Student: The target is an AcrR family transcriptional regulator from Actinomycetes: MGRRAGRRRQDVLEGAARVIAERGAEATRFADVAEASGVPISTLQYYFGNREDLLVAAFRHSAATDLAVVRQGLRGTPWERLLHIAHHVAGEEGGGWRVWVESWRWALRDAEWRGEFLRDYAAWRALLAEVIGEGIADGSFGADGDPDRLASQALALLDGLGMPLALADPALKDPDVLADALRRLLSAR

The starting minibinder is: MEEERRRARKQAEIEFLEFLIAMYKKIIEEFPDKGDNPDIAALLEWPRENIPAFQSMIAEIKAE

This is the structural model for those sequences.
Amino acid sequence: MGRRAGRRRQDVLEGAARVIAERGAEATRFADVAEASGVPISTLQYYFGNREDLLVAAFRHSAATDLAVVRQGLRGTPWERLLHIAHHVAGEEGGGWRVWVESWRWALRDAEWRGEFLRDYAAWRALLAEVIGEGIADGSFGADGDPDRLASQALALLDGLGMPLALADPALKDPDVLADALRRLLSAR
Amino acid sequence: MEEERRRARKQAEIEFLEFLIAMYKKIIEEFPDKGDNPDIAALLEWPRENIPAFQSMIAEIKAE
């Protein structure tokens, strides 16, 4: 029976993420998530309490999953690792960009999630700074300057693929264009 | 053909960067000022800091 609560909770949060991606966070209700996950509303209320806590849990799960997937795939030279990150972000199968846009909008008004969102951003920036620093040190990247600042700029380029859909503008999900911009930023060879 | 492809990719990079700049300016304009809330100020500082960098990258492409 319910001895697999961790797996069931994960399935619920993935269902919640799908509903958030389709309808937005404000329009997501317990009943929608119950239908998407196959879990009764009473179970959702027991595990999460209220709708806002369910939403934040879904945001947290999506953010943690994205970073973990990227870390598992990092191999090779500093440039190859940056391209892996760029391809992950550009891939629609990576799935998180719609939820990410909703979570960013939520952070502007909800202080509890805002703190977690900023820590997740810092973790992404730190990962990029590590790769960029290694590439500068080994001569792969000709850019000089602070790896933390360059990482912030690189992260902004990567985020650029996620934002067009939020503003109803066509997505430029061309990994070659993103790679060109990253190569320019870092003076990569 | 090779020169034409190179020119097309440069133009695509410019359009990508112009799109980012326009989006970030719109985000800054549409969300309320965060004078008394440092967390919101931190969230909006990132778009403000990166716009000049992307404008500089566009200028580089155009000068090539």
């Amino acid at each position: 029976m319910g001895r697999r609560a961790g797996r069931r909770r994960q399935d619920v949060l993935e269902g919640a993420a799908r509903v958030i991606a389709e309808r937005g966070a404000e329009a997501t209700r317990f009943a929608d998530v119950a239908e998407a996950s196959g879990v009764p509303i009473s179970t959702l209320q027991y595990y999460f309490g209220n709708r806002e806590d369910l939403l934040v849990a879904a945001f947290r799960h999506s953010a943690a999953t994205d970073l973990a997937v990227v870390r598992q795939g990092l191999r090779g030279t500093p440039w190859e690792r940056l391209l892996h990150i760029a391809h992950h972000v550009a891939g629609e199968e990576g799935g998180g960009w719609r939820v990410w846009v909703e979570s960013w909008r939520w952070a502007l008004r909800d202080a509890e999630w805002r703190g977690e969102f900023l820590r997740d951003y810092a973790a992404w920036r730190a990962l990029l700074a590590e790769v960029i620093g290694e590439g500068i040190a080994d001569g792969s990247f000709g850019a000089d300057g602070d790896p933390d600042r360059l990482a912030s700029q690189a992260l902004a380029l990567l985020d650029g693929l996620g934002m067009p859909l939020a503003l109803a503008d066509p997505a430029l999900k061309d990994p070659d264009v993103l790679a060109d911009a990253l190569r320019r930023l870092l003076s990569a060879r | 053909m090779e020169e034409e492809r190179r020119r097309a990719r440069k133009q695509a990079e410019i359009e990508f960067l112009e799109f980012l700049i326009a989006m970030y300016k719109k985000i800054i304009e549409e969300f309320p000022d965060k004078g008394d809330n440092p967390d919101i100020a931190a969230l909006l500082e990132w778009p403000r800091e990166n716009i000049p960098a992307f404008q500089s990258m566009i200028a580089e492409i155009k000068a090539e």

Tutor: Every structure and binding outcome we discuss is a computational prediction, not a measurement.

Student: The binder's P47, in helix 2, has no steady contact with the target. Could P47->M weaken the interaction?

Tutor: Unlikely; predicted binding stays similar. The methionine only grazes the target's W104, apparently adding little. The starting design remains the incumbent.

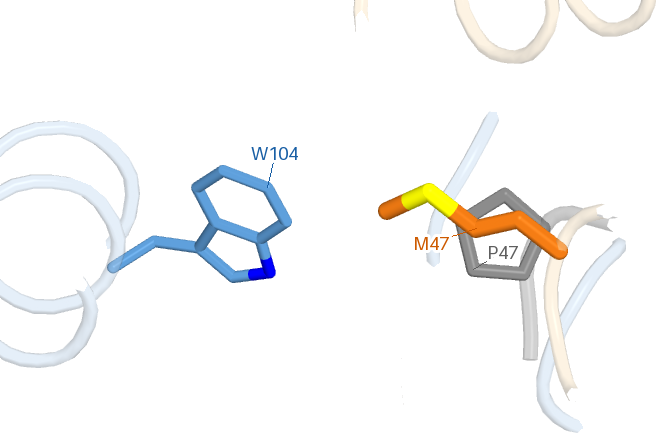
P47->M beside the target's W104, with the old side chain gray, the new one orange and target residues blue. Each close-up shows one of several predicted models, with close polar atoms joined by dashes; the text follows the consensus of the predictions, so the two can differ.

Student: N50, also in helix 2, rests against the target's Q153 and A156. Which way does N50->T shift affinity?

Tutor: Upward; affinity likely rises, and this mutant becomes the incumbent. Threonine keeps only Q153, but elsewhere the binder's E49 gains a salt bridge to the target's R149, and M57 reaches the target's L185. The shorter side chain may let the helix settle differently.

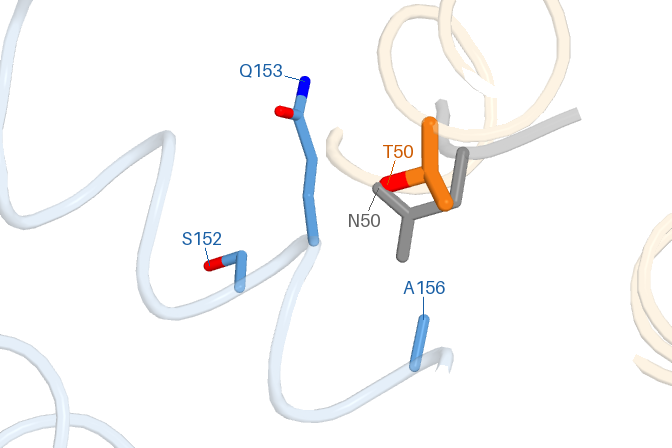
N50->T with the target's S152, Q153 and A156.

Student: F16 in helix 1 lies against the target's L157, G160, L161, V177, L178 and A181. E49 pairs with the target's R149, and E64, at the binder's tip, with its R184. What is your verdict on F16->V, E49->A and E64->P together?

Tutor: Unfavourable; predicted binding goes down, and no reliable bound arrangement emerges. Valine may underfill the hydrophobic patch, but both salt bridges lose their acids too, so the blame cannot be assigned.

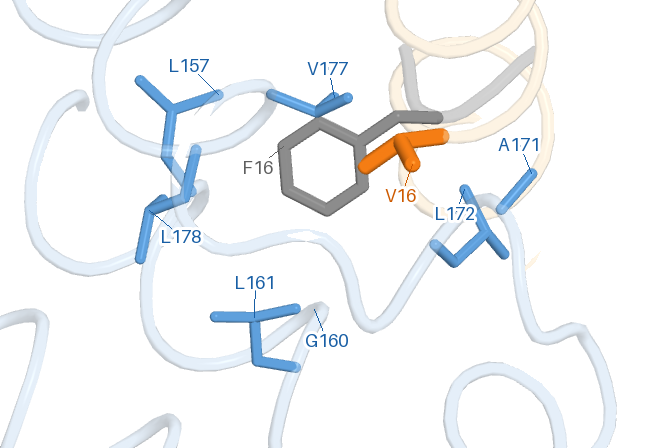
F16->V overlaid on the incumbent's pose, with target residues including L157, L161, V177 and L178.

Student: R9 in helix 1 touches the target's D176 and forms a salt bridge with its D180, while A53 in helix 2 brushes its Q153. How does a mutant with R9->L and A53->N compare with the incumbent?

Tutor: It probably underperforms, and its placement on the target is uncertain. Leucine cannot pair with an aspartate, which is a plausible cost, though the asparagine could also contribute.

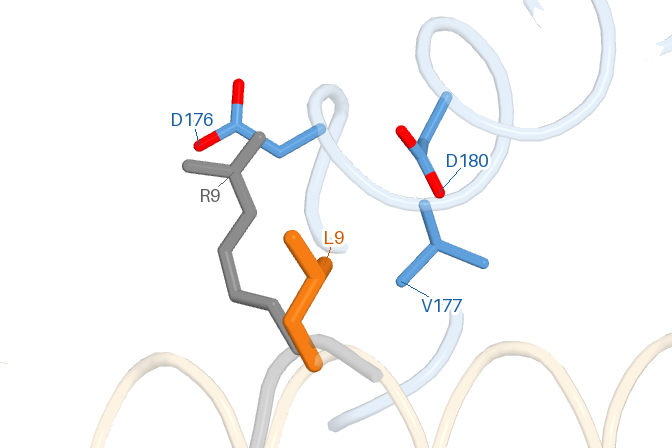
R9->L with the target's D176, V177 and D180.

Student: Back to F16, on its patch around the target's L157, L161 and L178. Should F16->E alone count as a gain of binding?

Tutor: No, it is predicted to lose a great deal, with no dependable docking. A carboxylate among those nonpolar side chains would give up water without finding a partner, and the ring's packing would be lost too.

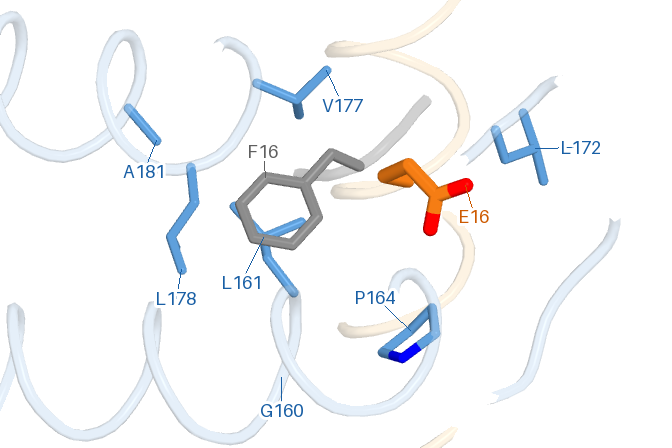
F16->E among target residues including L161, L172, V177 and L178.

Student: L20, a turn further along helix 1, sits on the target's L157 and G160. Does the L20->G mutant bind more tightly than the incumbent?

Tutor: No; predicted binding is weaker, and the complex has no trustworthy pose. The target's G160 has no side chain, so the binder probably has to supply the bulk here. Glycine supplies none and may also loosen the helix.

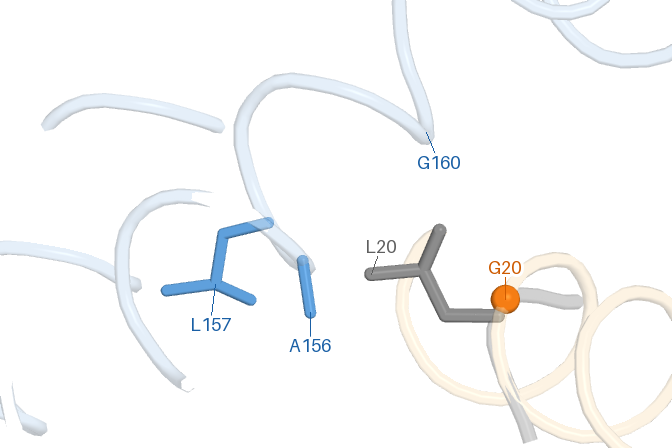
L20->G overlaid on the incumbent's pose, with the target's A156, L157 and G160.

Student: E15 in helix 1 just skims the target's L172. Could E15->D weaken the interaction?

Tutor: Unlikely; it should stay similar. Aspartate skims L172 in the same way, so shortening this peripheral acid seems to matter little. The incumbent stays.

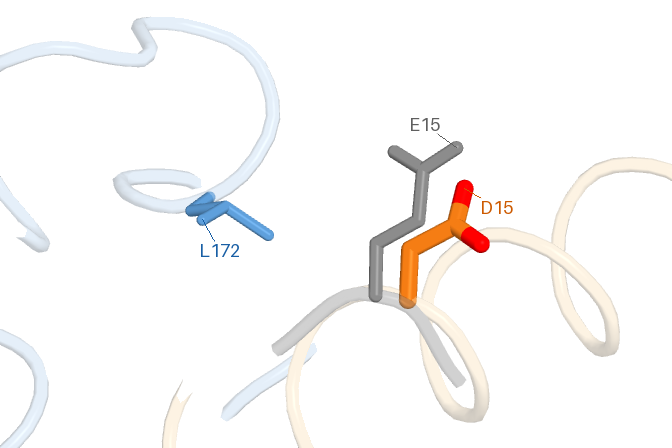
E15->D near the target's L172.

Student: In helix 2, I40 contacts the target's R114, and W46 its Y121 and A156. Which way do I40->V and W46->F together move affinity?

Tutor: Neither direction; affinity is likely unchanged. Valine makes only faint contact with R114, while phenylalanine keeps Y121 and trades A156 for the target's R125 and S152. The smaller hydrophobic pair seems adequate, but is not carried forward.

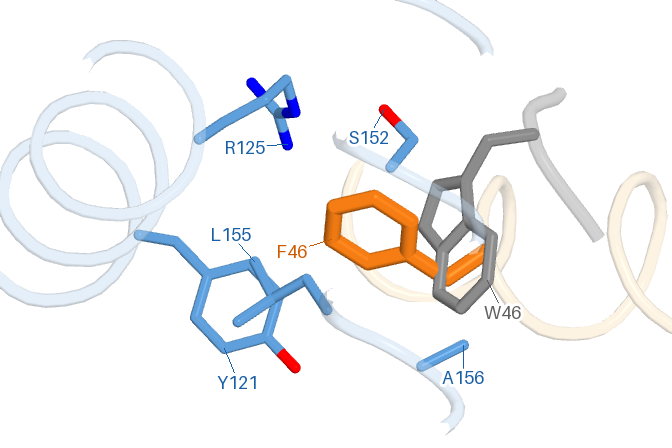
W46->F with target residues including Y121, R125 and S152.

Student: F31, in the binder's loop, touches the target's L108. In helix 2, L43 touches its L118 and E60 pairs with its R184. How would you judge F31->E, L43->E and E60->Y together?

Tutor: Unfavourable; modelled binding falls, and no convincing complex forms. Putting acids against leucines and removing a salt bridge could each hurt, but this mutant cannot separate those effects.

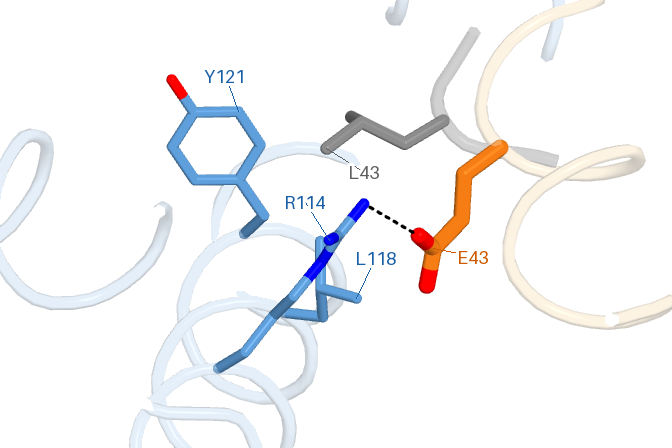
L43->E with the target's R114, L118 and Y121.

Student: In helix 1, F19 leans on the target's M163, and L20 on its L157 and G160. Evaluate F19->S with L20->I against the incumbent.

Tutor: The mutant probably outperforms it, and both substitutions are kept. Isoleucine holds the same contacts, preserving the bulk that glycine lacked, while serine merely brushes the target's L172. Elsewhere, the binder's L43 picks up the target's L108 and R114, though Y24 loses a hydrogen bond to the target's backbone at A156. These contacts do not clearly explain the gain, and neither substitution can claim it alone.

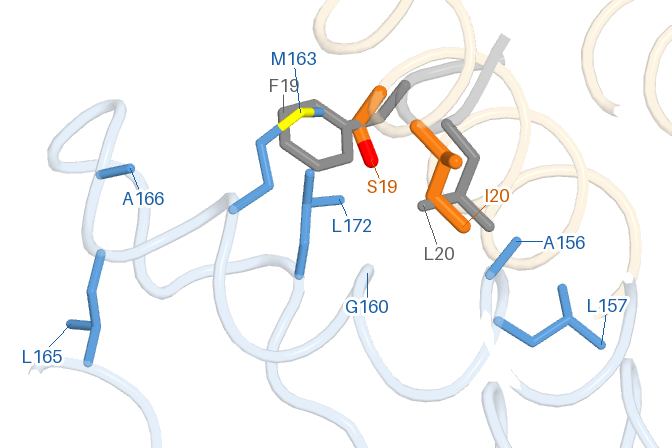
F19->S and L20->I with target residues including L157, G160, M163 and L172.

Student: In this incumbent, E15 has no steady target contact. Is E15->K a gain-of-binding substitution?

Tutor: Yes, it is predicted to gain, giving a new incumbent. Lysine lies against the target's L172, and the binder's S19 and M23 now meet the target's L165 and P164. Its long hydrocarbon stem may cover the leucine better than either acid could, and the reversed charge may help.

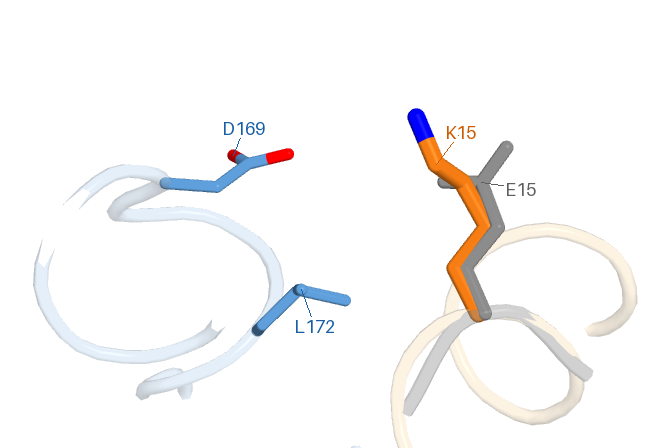
E15->K with the target's D169 and L172.

Student: A12 in helix 1 sits on the target's V177. In helix 2, I40 lightly touches its L108 and R114, and F54 rests on its Q153, A156 and L157. Do A12->S, I40->L and F54->Y together give tighter binding?

Tutor: No; binding is expected to be far weaker. Serine only grazes V177 and leucine only grazes R114. Tyrosine makes hydrogen bonds to the target's backbone at Q153 and L157, so new hydrogen bonds need not mean a better design. Hydroxyls may be costly at these snug sites, but no substitution is isolated here.

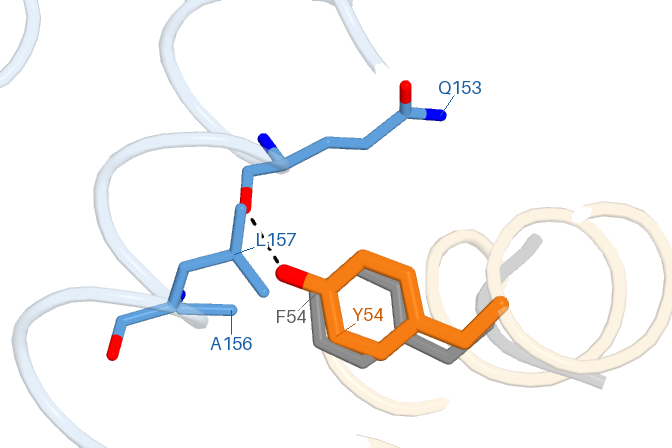
F54->Y with the target's Q153, A156 and L157.

Student: F16 now contacts the target's L157, G160, L161, L172, V177 and L178. Could F16->W weaken the interaction?

Tutor: Yes, it likely weakens it greatly. Tryptophan touches the same residues, so its contacts alone do not explain the drop. The binder's M23 does lose the target's P164, hinting that the larger ring crowds the site and nudges helix 1.

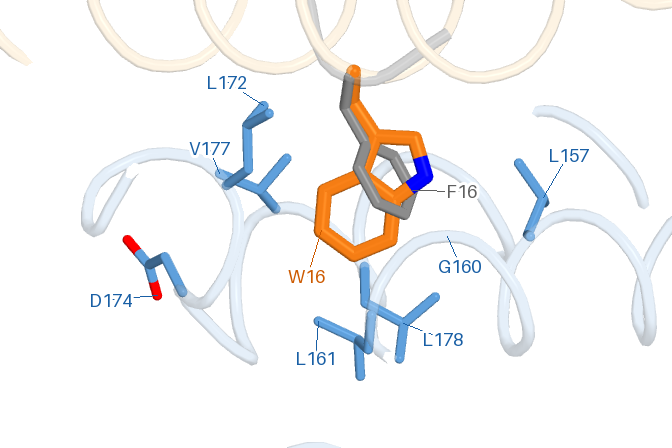
F16->W among target residues including L157, L161, L172 and L178.

Student: And in that same hydrophobic site, which way does F16->G shift affinity?

Tutor: Downward; affinity likely drops sharply. Glycine retains only faint contact with the target's L161 and L172, and the binder's S19 and M23 lose the target's L165 and P164. Taken with glutamate and tryptophan, this suggests a site that needs nonpolar bulk of about phenylalanine's size.

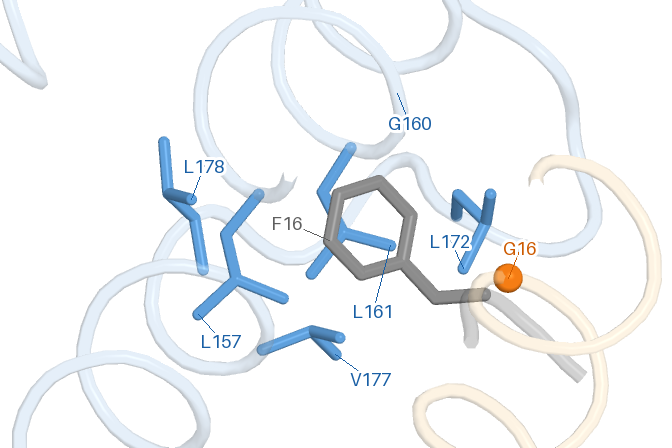
F16->G with target residues including L157, L161, L172 and V177.

Student: R9 still forms its salt bridge with the target's D180. What verdict would you give R9->H?

Tutor: Neutral; predicted binding is flat, so arginine stays. Histidine hydrogen-bonds to D180 and nestles against the target's D176 and V177, which probably makes up for the salt bridge.

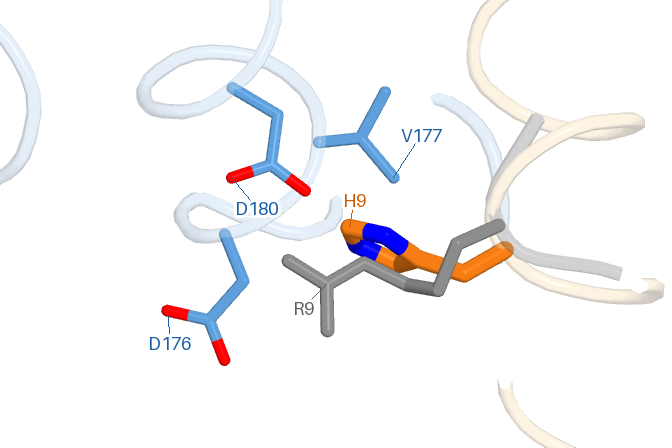
R9->H with the target's D176, V177 and D180.

Student: How does R9->E, replacing that same partner of D180, compare with the incumbent?

Tutor: It probably underperforms. Glutamate makes no lasting contact and is presumably repelled by the target's D176 and D180. A side chain able to donate a hydrogen bond to D180 seems preferred, which also fits the earlier mutant carrying leucine.

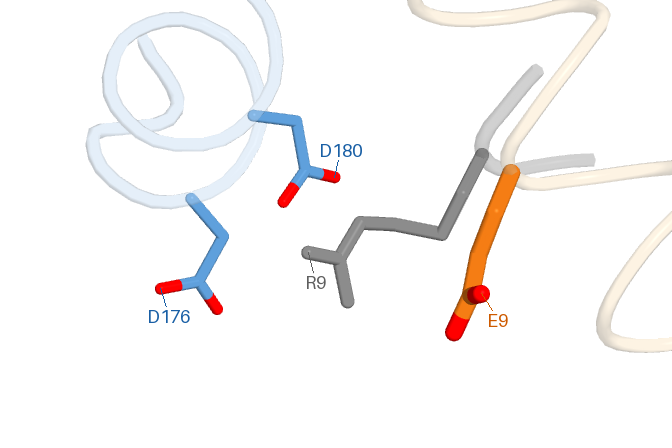
R9->E with the target's D176 and D180.

Student: M23 in helix 1 touches the target's M163 and P164. In helix 2, L43 touches its L108, R114, F117 and L118, while E49 now has no steady contact. Should M23->Y, L43->M and E49->D together count as a gain?

Tutor: Yes, the predictions show a gain, and all are kept. Tyrosine retains the old contacts and extends to the target's V101 and W104. Methionine adds the target's A107, and aspartate forms a salt bridge with its R149. The binder's W46 also reaches W104. Fuller hydrophobic coverage and the charge pair may both help, but their shares are unknown.

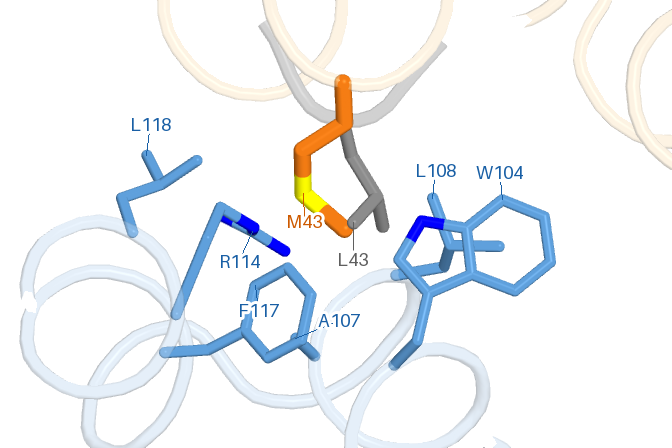
L43->M with target residues including A107, L108, F117 and L118.

Student: Which design is best overall?

Tutor: That last mutant, predicted to bind far better than the start, with a confidently modelled interface. It carries E15->K, F19->S, L20->I, M23->Y, L43->M, E49->D and N50->T.

Its sequence is: MEEERRRARKQAEIKFLESIIAYYKKIIEEFPDKGDNPDIAAMLEWPRDTIPAFQSMIAEIKAE

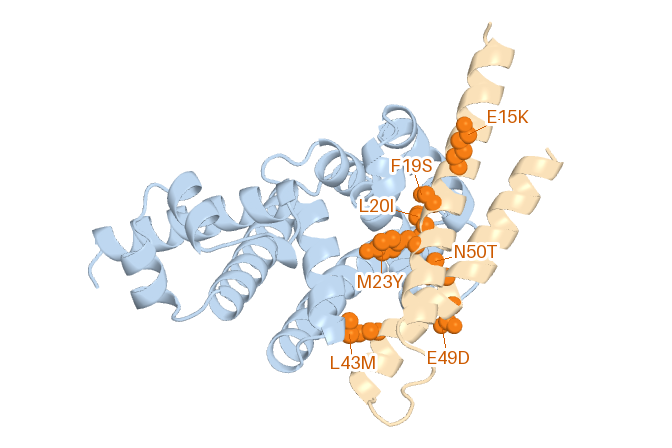
The final complex, with the target pale blue, the binder pale orange and side chains that differ from the start as orange spheres.

Student: So what does this target want from a binder?

Tutor: The predictions favor a hydrophobic face spread over both helices. The clearest preference is phenylalanine at binder position 16, against the target's L157, L161, L172 and L178, with leucine or isoleucine at 20 covering the target's G160. With less direct evidence, they favor Y23 and an aromatic at 46 near the target's W104, methionine or leucine at 43 by its F117 and L118, and keeping A12 and F54. Position 19 needs no ring.

Around that face, they favor arginine or histidine at 9 for the target's D180, lysine at 15 along its L172, and threonine at 50. The best design also offers D49 to the target's R149, and E13, E60 and E64 to its R184. The predictions argue against an acid at 9, glycine at 16 or 20, and charge or extra bulk at 16.